How does a small protein get a grip on a surface made largely of loops, where a few greasy side chains sit among charged groups and bare backbone? That is the problem at this site on 5-formyltetrahydrofolate cyclo-ligase from Oceanospirillaceae. All structures and binding effects described here are computed, with none measured.

The target sequence: MNKTELRRHMRRQRRALNHRQRQQAAQQLLHSLRQSTHFQHSRHVAVYLTNDGEIDTSVFIRDLQRRGKTLYLPVLHPLRKGHLSFLPFNRQSRMIKNRFGISEPDFASHRAMPARFINLICMPLVAFDESGNRLGMGGGFYDRTLAFSRQPGNKPRLIGCAYELQKTAALPAEDWDIPLTAIATDAGLHRFQAHAE

The starting design, a 77-residue minibinder: HFLTPFEMIQAAKEMMKKMAHGLDAAGKTKAFRKLYKLARSNGFSKKQARTVANIAFRAMGVSTDEVDQDKIVAEDN

Predicted complex (target, then binder):
């Protein structure tokens, strides 16, 4: 199955879940994330709003808000094609609809947070394997945005968020893919060996 | 030295903040041209410079409807 077919397959599978299954998975995702010291102790956390049948992030976002964390959302970078920018997400954030109809902070109204100073990025994925290889939406936005992290210095930890059903057989490891610290699902937290901190 | 994309947008917003009061159409056109040229002098493309100026206007709640942006870009030859 090629990458395009796998993306279509996984989106179809997760769209088939009913409301009760999604609600239960959202709670289990929070429990899985709480097993991560990075989730518990990070002050600056980038998150994302659930779209297209993705596992519901609203439960863990509310938990981070209740704990006083500073949250950020990704938006398309207005000057760097194929890149993301991270904008503050709070009660005062001015929200607009992007060209996909998705709610996001207005870039004009916020100061972007450079990705290198974010402690933790919770990011979506379409598929993953037992080794921590992943398949994204196909635009390469996170990998391009985080390419700087291959060099020494400040960089965020990365936790992928997905349903356990998005786990698949071995995926190709791409040289430009930025490694994940962990993948959190409704079944647990998948840690990868080089990420004990 | 040249500004990064983040620095360019912030500088444009700060420059527009200083200019954004009581502007008539001519003043808006002059302000837009100034922001456009600032981005160009920092190595940003014509398309990027136009984007920078529009972001700065929107950040201050100032409409660009009265600005002939195509004319300003055409002047950059």
């Amino acid at each position: 199955m090629n990458k395009t077919e796998l993306r279509r397959h996984m989106r179809r599978q997760r769209r088939a879940l009913n409301h009760r299954q999604r609600q239960q998975a959202a709670q289990q995702l929070l429990h899985s994330l709480r097993q991560s010291t990075h989730f518990q102790h990070s002050r600056h956390v980038a998150v994302y709003l659930t779209n297209d049948g993705e596992i519901d992030t609203s439960v863990f976002i509310r938990d981070l808000q209740r704990r006083g964390k500073t949250l950020y959302l990704p938006v398309l970078h207005p000057l760097r094609k194929g890149h993301l920018s991270f904008l503050p997400f709070n009660r005062q954030s001015r929200m607009i609809k992007n060209r996909f109809g998705i709610s996001e902070p207005d870039f004009a109204s916020h100061r972007a947070m450079p990705a290198r100073f974010i402690n933790l990025i919770c990011m979506p994925l379409v598929a993953f394997d037992e080794s921590g290889n992943r398949l994204g939406m196909g635009g390469g936005f996170y990998d391009r945005t985080l390419a700087f992290s291959r060099q020494p210095g400040n960089k965020p930890r990365l936790i992928g968020c997905a349903y356990e059903l998005q786990k698949t057989a071995a995926l190709p490891a791409e040289d430009w893919d930025i490694p994940l610290t962990a993948i959190a699902t409704d079944a647990g937290l998948h840690r990868f060996q080089a990420h004990a901190e | 030295h040249f500004l990064t994309p983040f620095e360019m947008i912030q500088a444009a917003k700060e420059m527009m903040k200083k200019m954004a009061h009581g502007l008539d159409a001519a003043g808006k056109t002059k302000a837009f041209r100034k922001l456009y040229k600032l981005a160009r002098s920092n190595g940003f493309s014509k398309k990027q410079a136009r984007t920078v100026a529009n972001i700065a206007f929107r950040a201050m709640g100032v409409s660009t409807d009265e600005v002939d942006q195509d004319k300003i870009v055409a002047e950059d030859n």

The binder's first and third helices face two stretches of the target, one around Pro78 and Leu79, the other running from Asp106 to Ala112. Each variant is made from the best design so far, called the parent, and compared with it.

What does Phe6Asp do in the binder's first helix? The variant ranks lower. The phenylalanine rests against target Ala112, and with a small, charged aspartate instead, the model cannot place the binder reliably. The starting design may depend on that nonpolar contact.

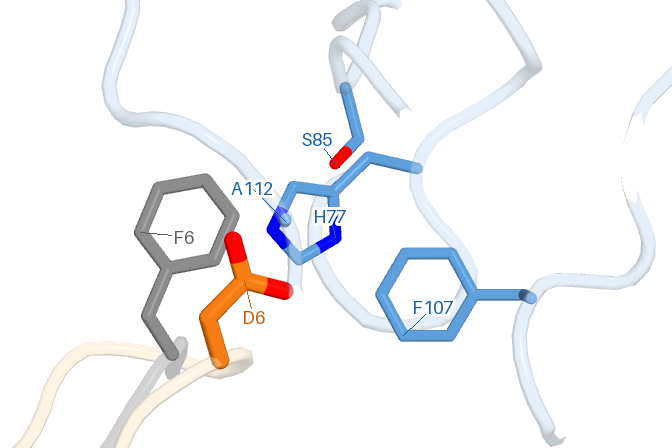
Phe6Asp laid onto the parent's pose, with the old side chain gray, the new one orange, and target His77, Ser85, Phe107 and Ala112 blue. In every panel, a dashed line is a polar contact in that particular model; some don't hold up in repeat predictions, and the text doesn't count them.

How does Ala59Arg fare in the third helix? By the model, it is less likely to bind. Alanine's methyl group meets target Ala108, whereas the long, charged arginine leaves the binder's position uncertain, so the cause is hard to trace.

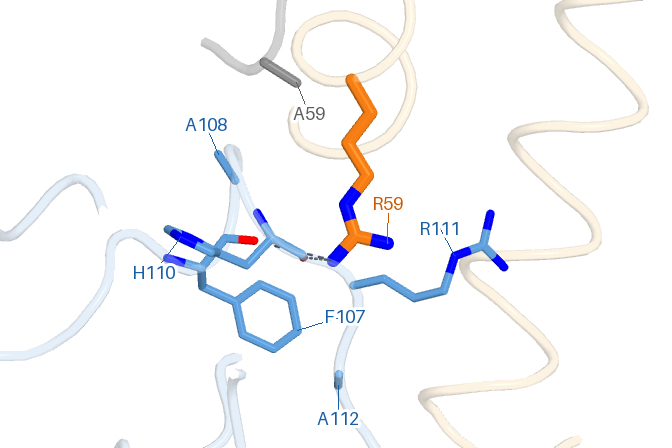
Ala59Arg near target Phe107, Ala108, His110, Arg111 and Ala112.

And Ala59Leu, at the same spot? This also ranks lower, with no dependable docking. Leucine is nonpolar like alanine, so greasiness alone seems insufficient opposite target Ala108.

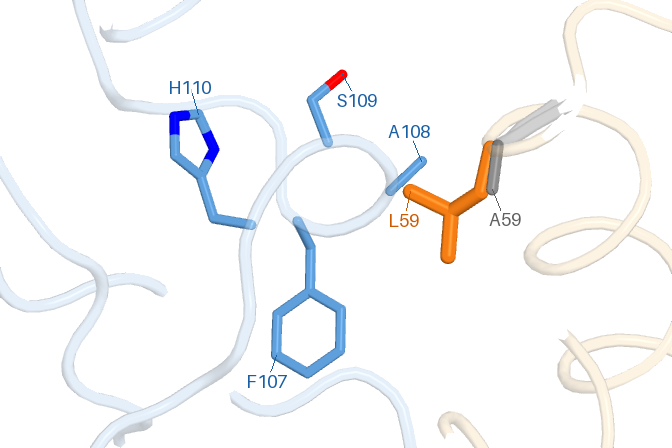
Ala59Leu laid onto the parent's pose, beside target Phe107 through His110.

What comes of Pro5Gln, early in the first helix? The modelled interface deteriorates. Proline's compact ring lies against target Leu79 and Arg80. Flexible, polar glutamine probably fills that role poorly, and no convincing complex emerges.

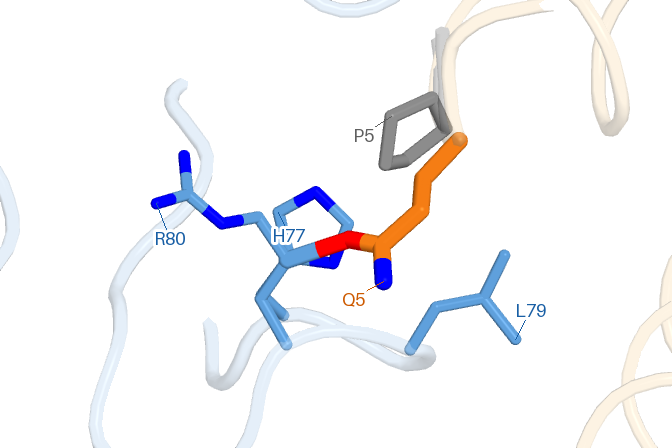
Pro5Gln with target His77, Leu79 and Arg80.

What if Gln10Glu in the first helix comes together with Lys47Glu in the third? The pair ranks higher and becomes the parent. Like the glutamine, binder Glu10 leans on target Arg111, but its negative charge adds a salt bridge. Position 47 has no lasting target contact before or after. The bridge is a plausible explanation, though neither edit is tested alone.

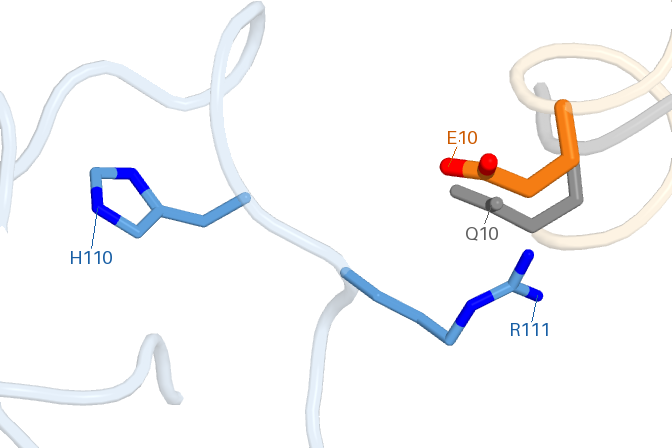
Gln10Glu with target His110 and Arg111.

How about Thr51Glu, in the third helix? It ranks below the new parent. Threonine touches both Pro78 and Leu79 on the target, while glutamate keeps only Leu79. A charged group is presumably a poor match for these nonpolar neighbours.

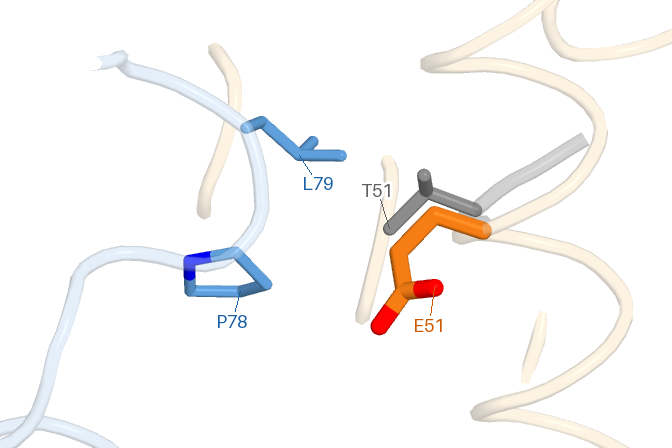
Thr51Glu with target Pro78 and Leu79.

What does Ala59Leu do in this parent? The variant ranks far lower. Alanine's contact with target Ala108 again gives way to an uncertain placement, perhaps because leucine's branched bulk is awkward to fit there.

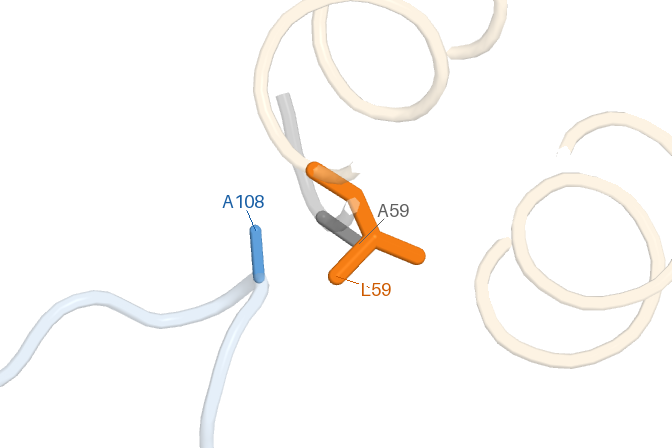
Ala59Leu opposite target Ala108.

Where does Ile9Glu, in the first helix, lead? To a design that the model finds less likely to bind. Isoleucine spans target Leu79 and Phe107, linking both stretches of the site. With glutamate, the binder docks differently and the residue only grazes target Val75 and Leu76, suggesting that the original greasy patch does not accept a charge.

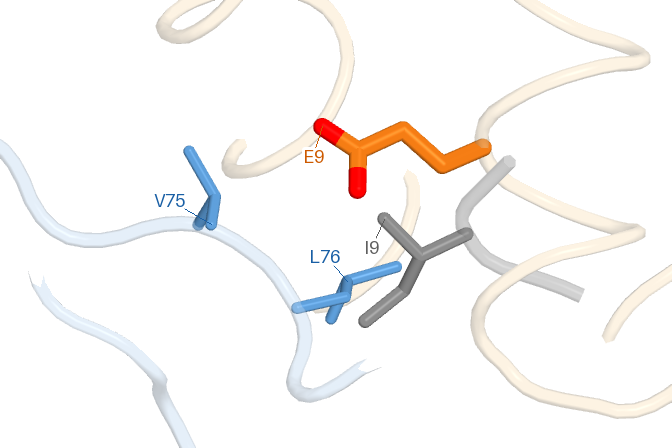
Ile9Glu near target Val75 and Leu76, with the old binder laid onto the new pose.

What is the effect of Ile55Val, in the third helix? The modelled interface deteriorates. Isoleucine reaches target Pro78 and Ala108, but valine, one carbon smaller, reaches only Ala108. That extra length appears to matter.

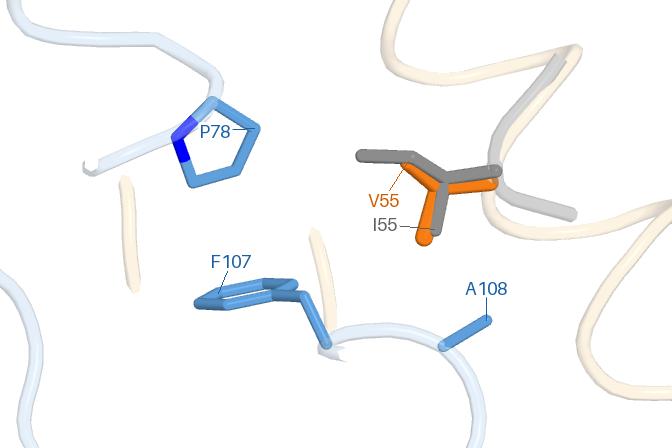
Ile55Val with target Pro78, Phe107 and Ala108.

And Met60Gly, further along that helix? It ranks higher and is carried forward. Neither residue makes steady contact with the target, and binder Lys13 even loses its hydrogen bond to the backbone of target Ala108. The contacts do not explain this gain.

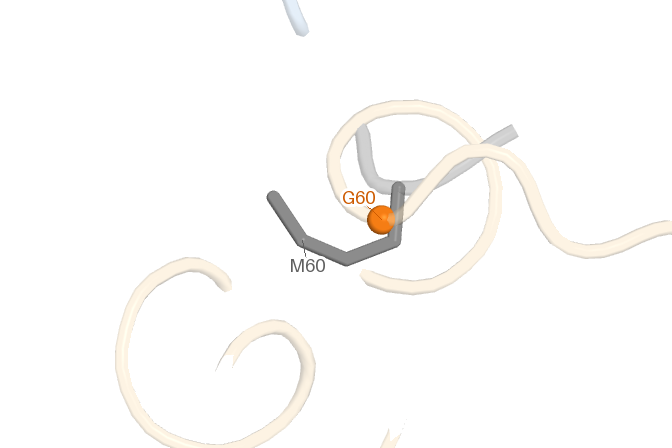
Met60Gly, with no target residue close enough to draw.

How does the third helix take Gln48Met? The variant is much less likely to bind, by the model. Both side chains lie against target Leu79, but only glutamine's amide hydrogen-bonds to its backbone. Binder Thr51 also loses touch with target Pro78, so that bond may help align the helix with the loop.

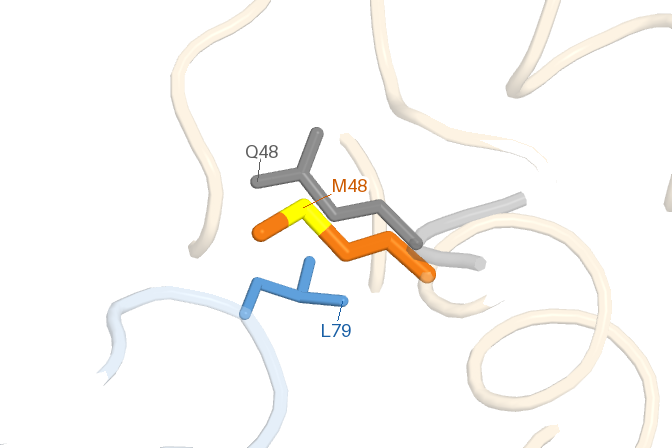
Gln48Met with target Leu79.

What happens with Arg58Phe, also in the third helix? The modelled interface deteriorates sharply. Arginine forms a salt bridge with target Asp106 and rests on Ala108. An uncharged ring cannot replace that pairing, which may be why the model finds no trustworthy arrangement.

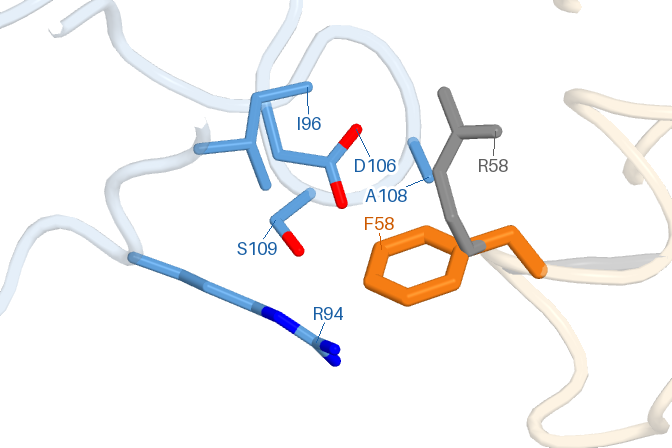
Arg58Phe laid onto the parent's pose, near target Arg94, Ile96, Asp106, Ala108 and Ser109.

What about two aromatics at once, Glu10Tyr and Gln48Trp? Together they rank far lower. In the parent, Glu10 touches target Arg111 and Gln48 bonds to the backbone of target Leu79, while the variant has no reliable placement. Added bulk or lost polar interactions could be responsible, and neither edit can be singled out.

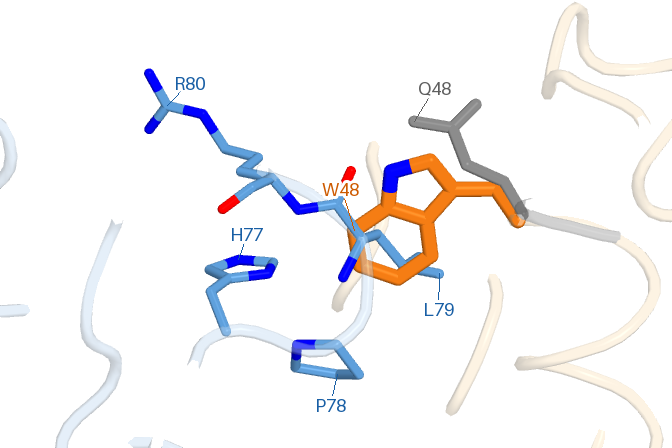
Gln48Trp laid onto the parent's pose, beside target His77 through Arg80.

How does Phe6Asp fare in the current parent? The modelled interface improves, and the edit is kept. Phenylalanine's contacts with target Arg111 and Ala112 are exchanged for a hydrogen bond from aspartate to target His77. The same edit ranks lower in the starting design, so its value depends on context. Perhaps the intervening edits steady the binder enough for this bond to pay off.

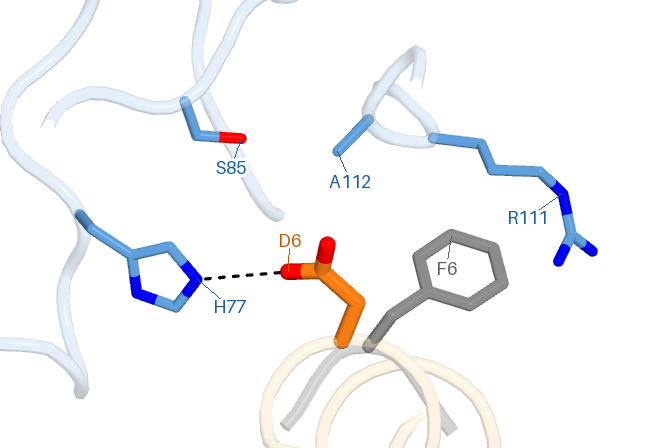
Phe6Asp with target His77, Ser85, Arg111 and Ala112.

What does Lys17Arg bring to the first helix? The ranking is essentially unchanged, and the parent stays. Both residues are positive and neither holds a contact with the target, which fits a neutral result.

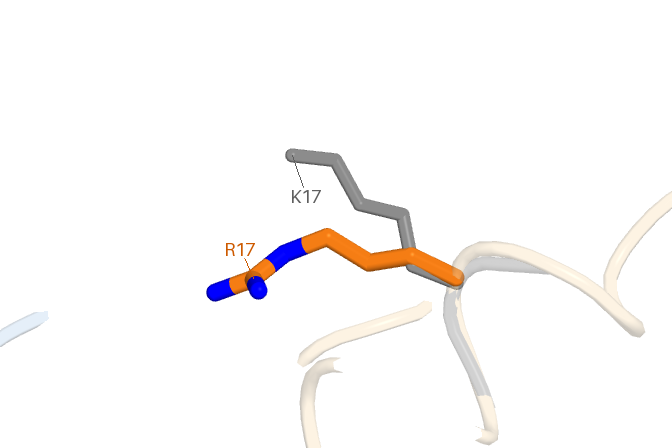
Lys17Arg, with no target residue near enough to show.

What follows from combining Pro5Val in the first helix with Phe44Ile in a binder loop? The variant ranks lower. Valine keeps proline's contact with target Leu79 but loses Arg80, and isoleucine only brushes Leu79, where phenylalanine sits against it. Elsewhere, binder Ile55 gains target Phe107 while binder Thr51 loses target Pro78. Thinner coverage of this target loop is a likely cause, but the two edits cannot be separated.

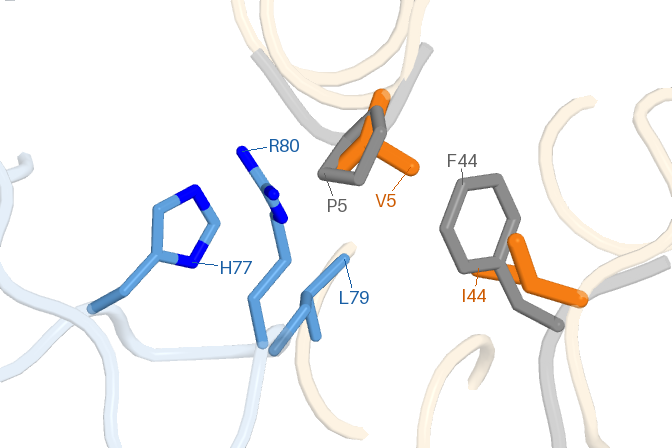
Pro5Val and Phe44Ile with target His77, Leu79 and Arg80.

How does this parent respond to Ile55Val? By the model, binding becomes far less likely. The binder shifts, and valine meets target Phe100 in place of isoleucine's partners, Pro78 and Ala108. Both tests suggest that isoleucine's reach helps seat the third helix.

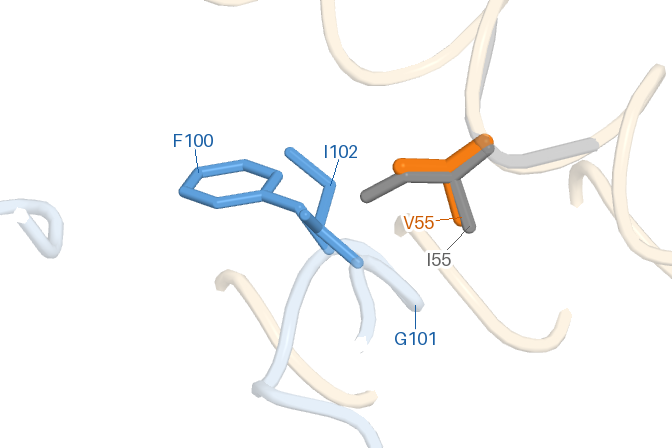
Ile55Val near target Phe100, Gly101 and Ile102, with the old binder laid onto the new pose.

And how does it respond to Ala59Arg? The variant ranks about level with the parent and is not adopted. Arginine touches target Ala108 just as alanine does. A large residue can therefore fit here in the model, although the same edit sets the starting design back.

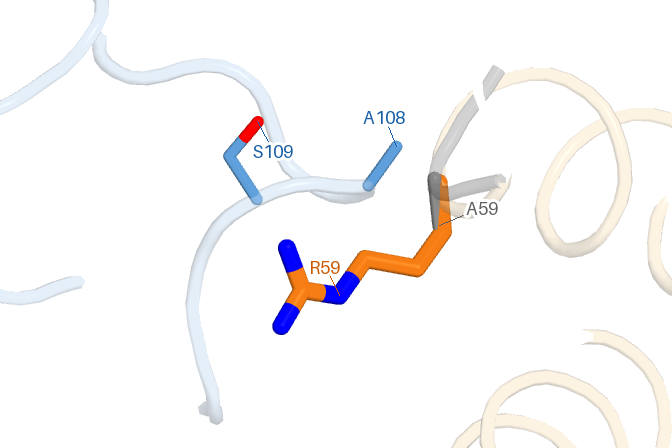
Ala59Arg with target Ala108 and Ser109.

The best design overall carries Phe6Asp, Gln10Glu, Lys47Glu and Met60Gly. It ranks far higher than the start, and its interface is predicted with confidence.

Its sequence: HFLTPDEMIEAAKEMMKKMAHGLDAAGKTKAFRKLYKLARSNGFSKEQARTVANIAFRAGGVSTDEVDQDKIVAEDN

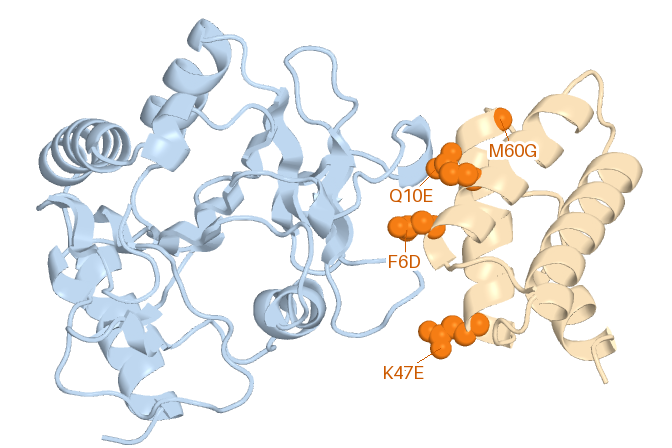
The whole final complex, with the target pale blue, the binder pale orange and the side chains that differ from the start as orange spheres.

For this target, the predictions favor a closely fitted nonpolar centre. Binder Pro5, Ile9, Phe44, Thr51 and Val52 gather around target Leu79. Two isoleucines tie the halves of the site together: Ile9 reaches from target Leu79 to Phe107, and Ile55 from target Pro78 to Ala108.

Around that centre, they favor polar side chains with specific partners. Gln48 offers an amide to the backbone of target Leu79, and Arg58 a positive charge to target Asp106. Glu10 pairs with target Arg111, and Lys13 bonds to the backbone of target Phe107 and His110, though neither is tested on its own. Aspartate at binder position 6 bonds to target His77, with a benefit seen only once the other retained edits are present.

The edits to avoid, by the model, are a negative charge at binder position 9 or 51, a shorter side chain at 55, glutamine at 5, and loss of the polar groups at 48 or 58. Alanine remains the safest choice at 59, where leucine ranks lower in both parents tested and arginine at best breaks even.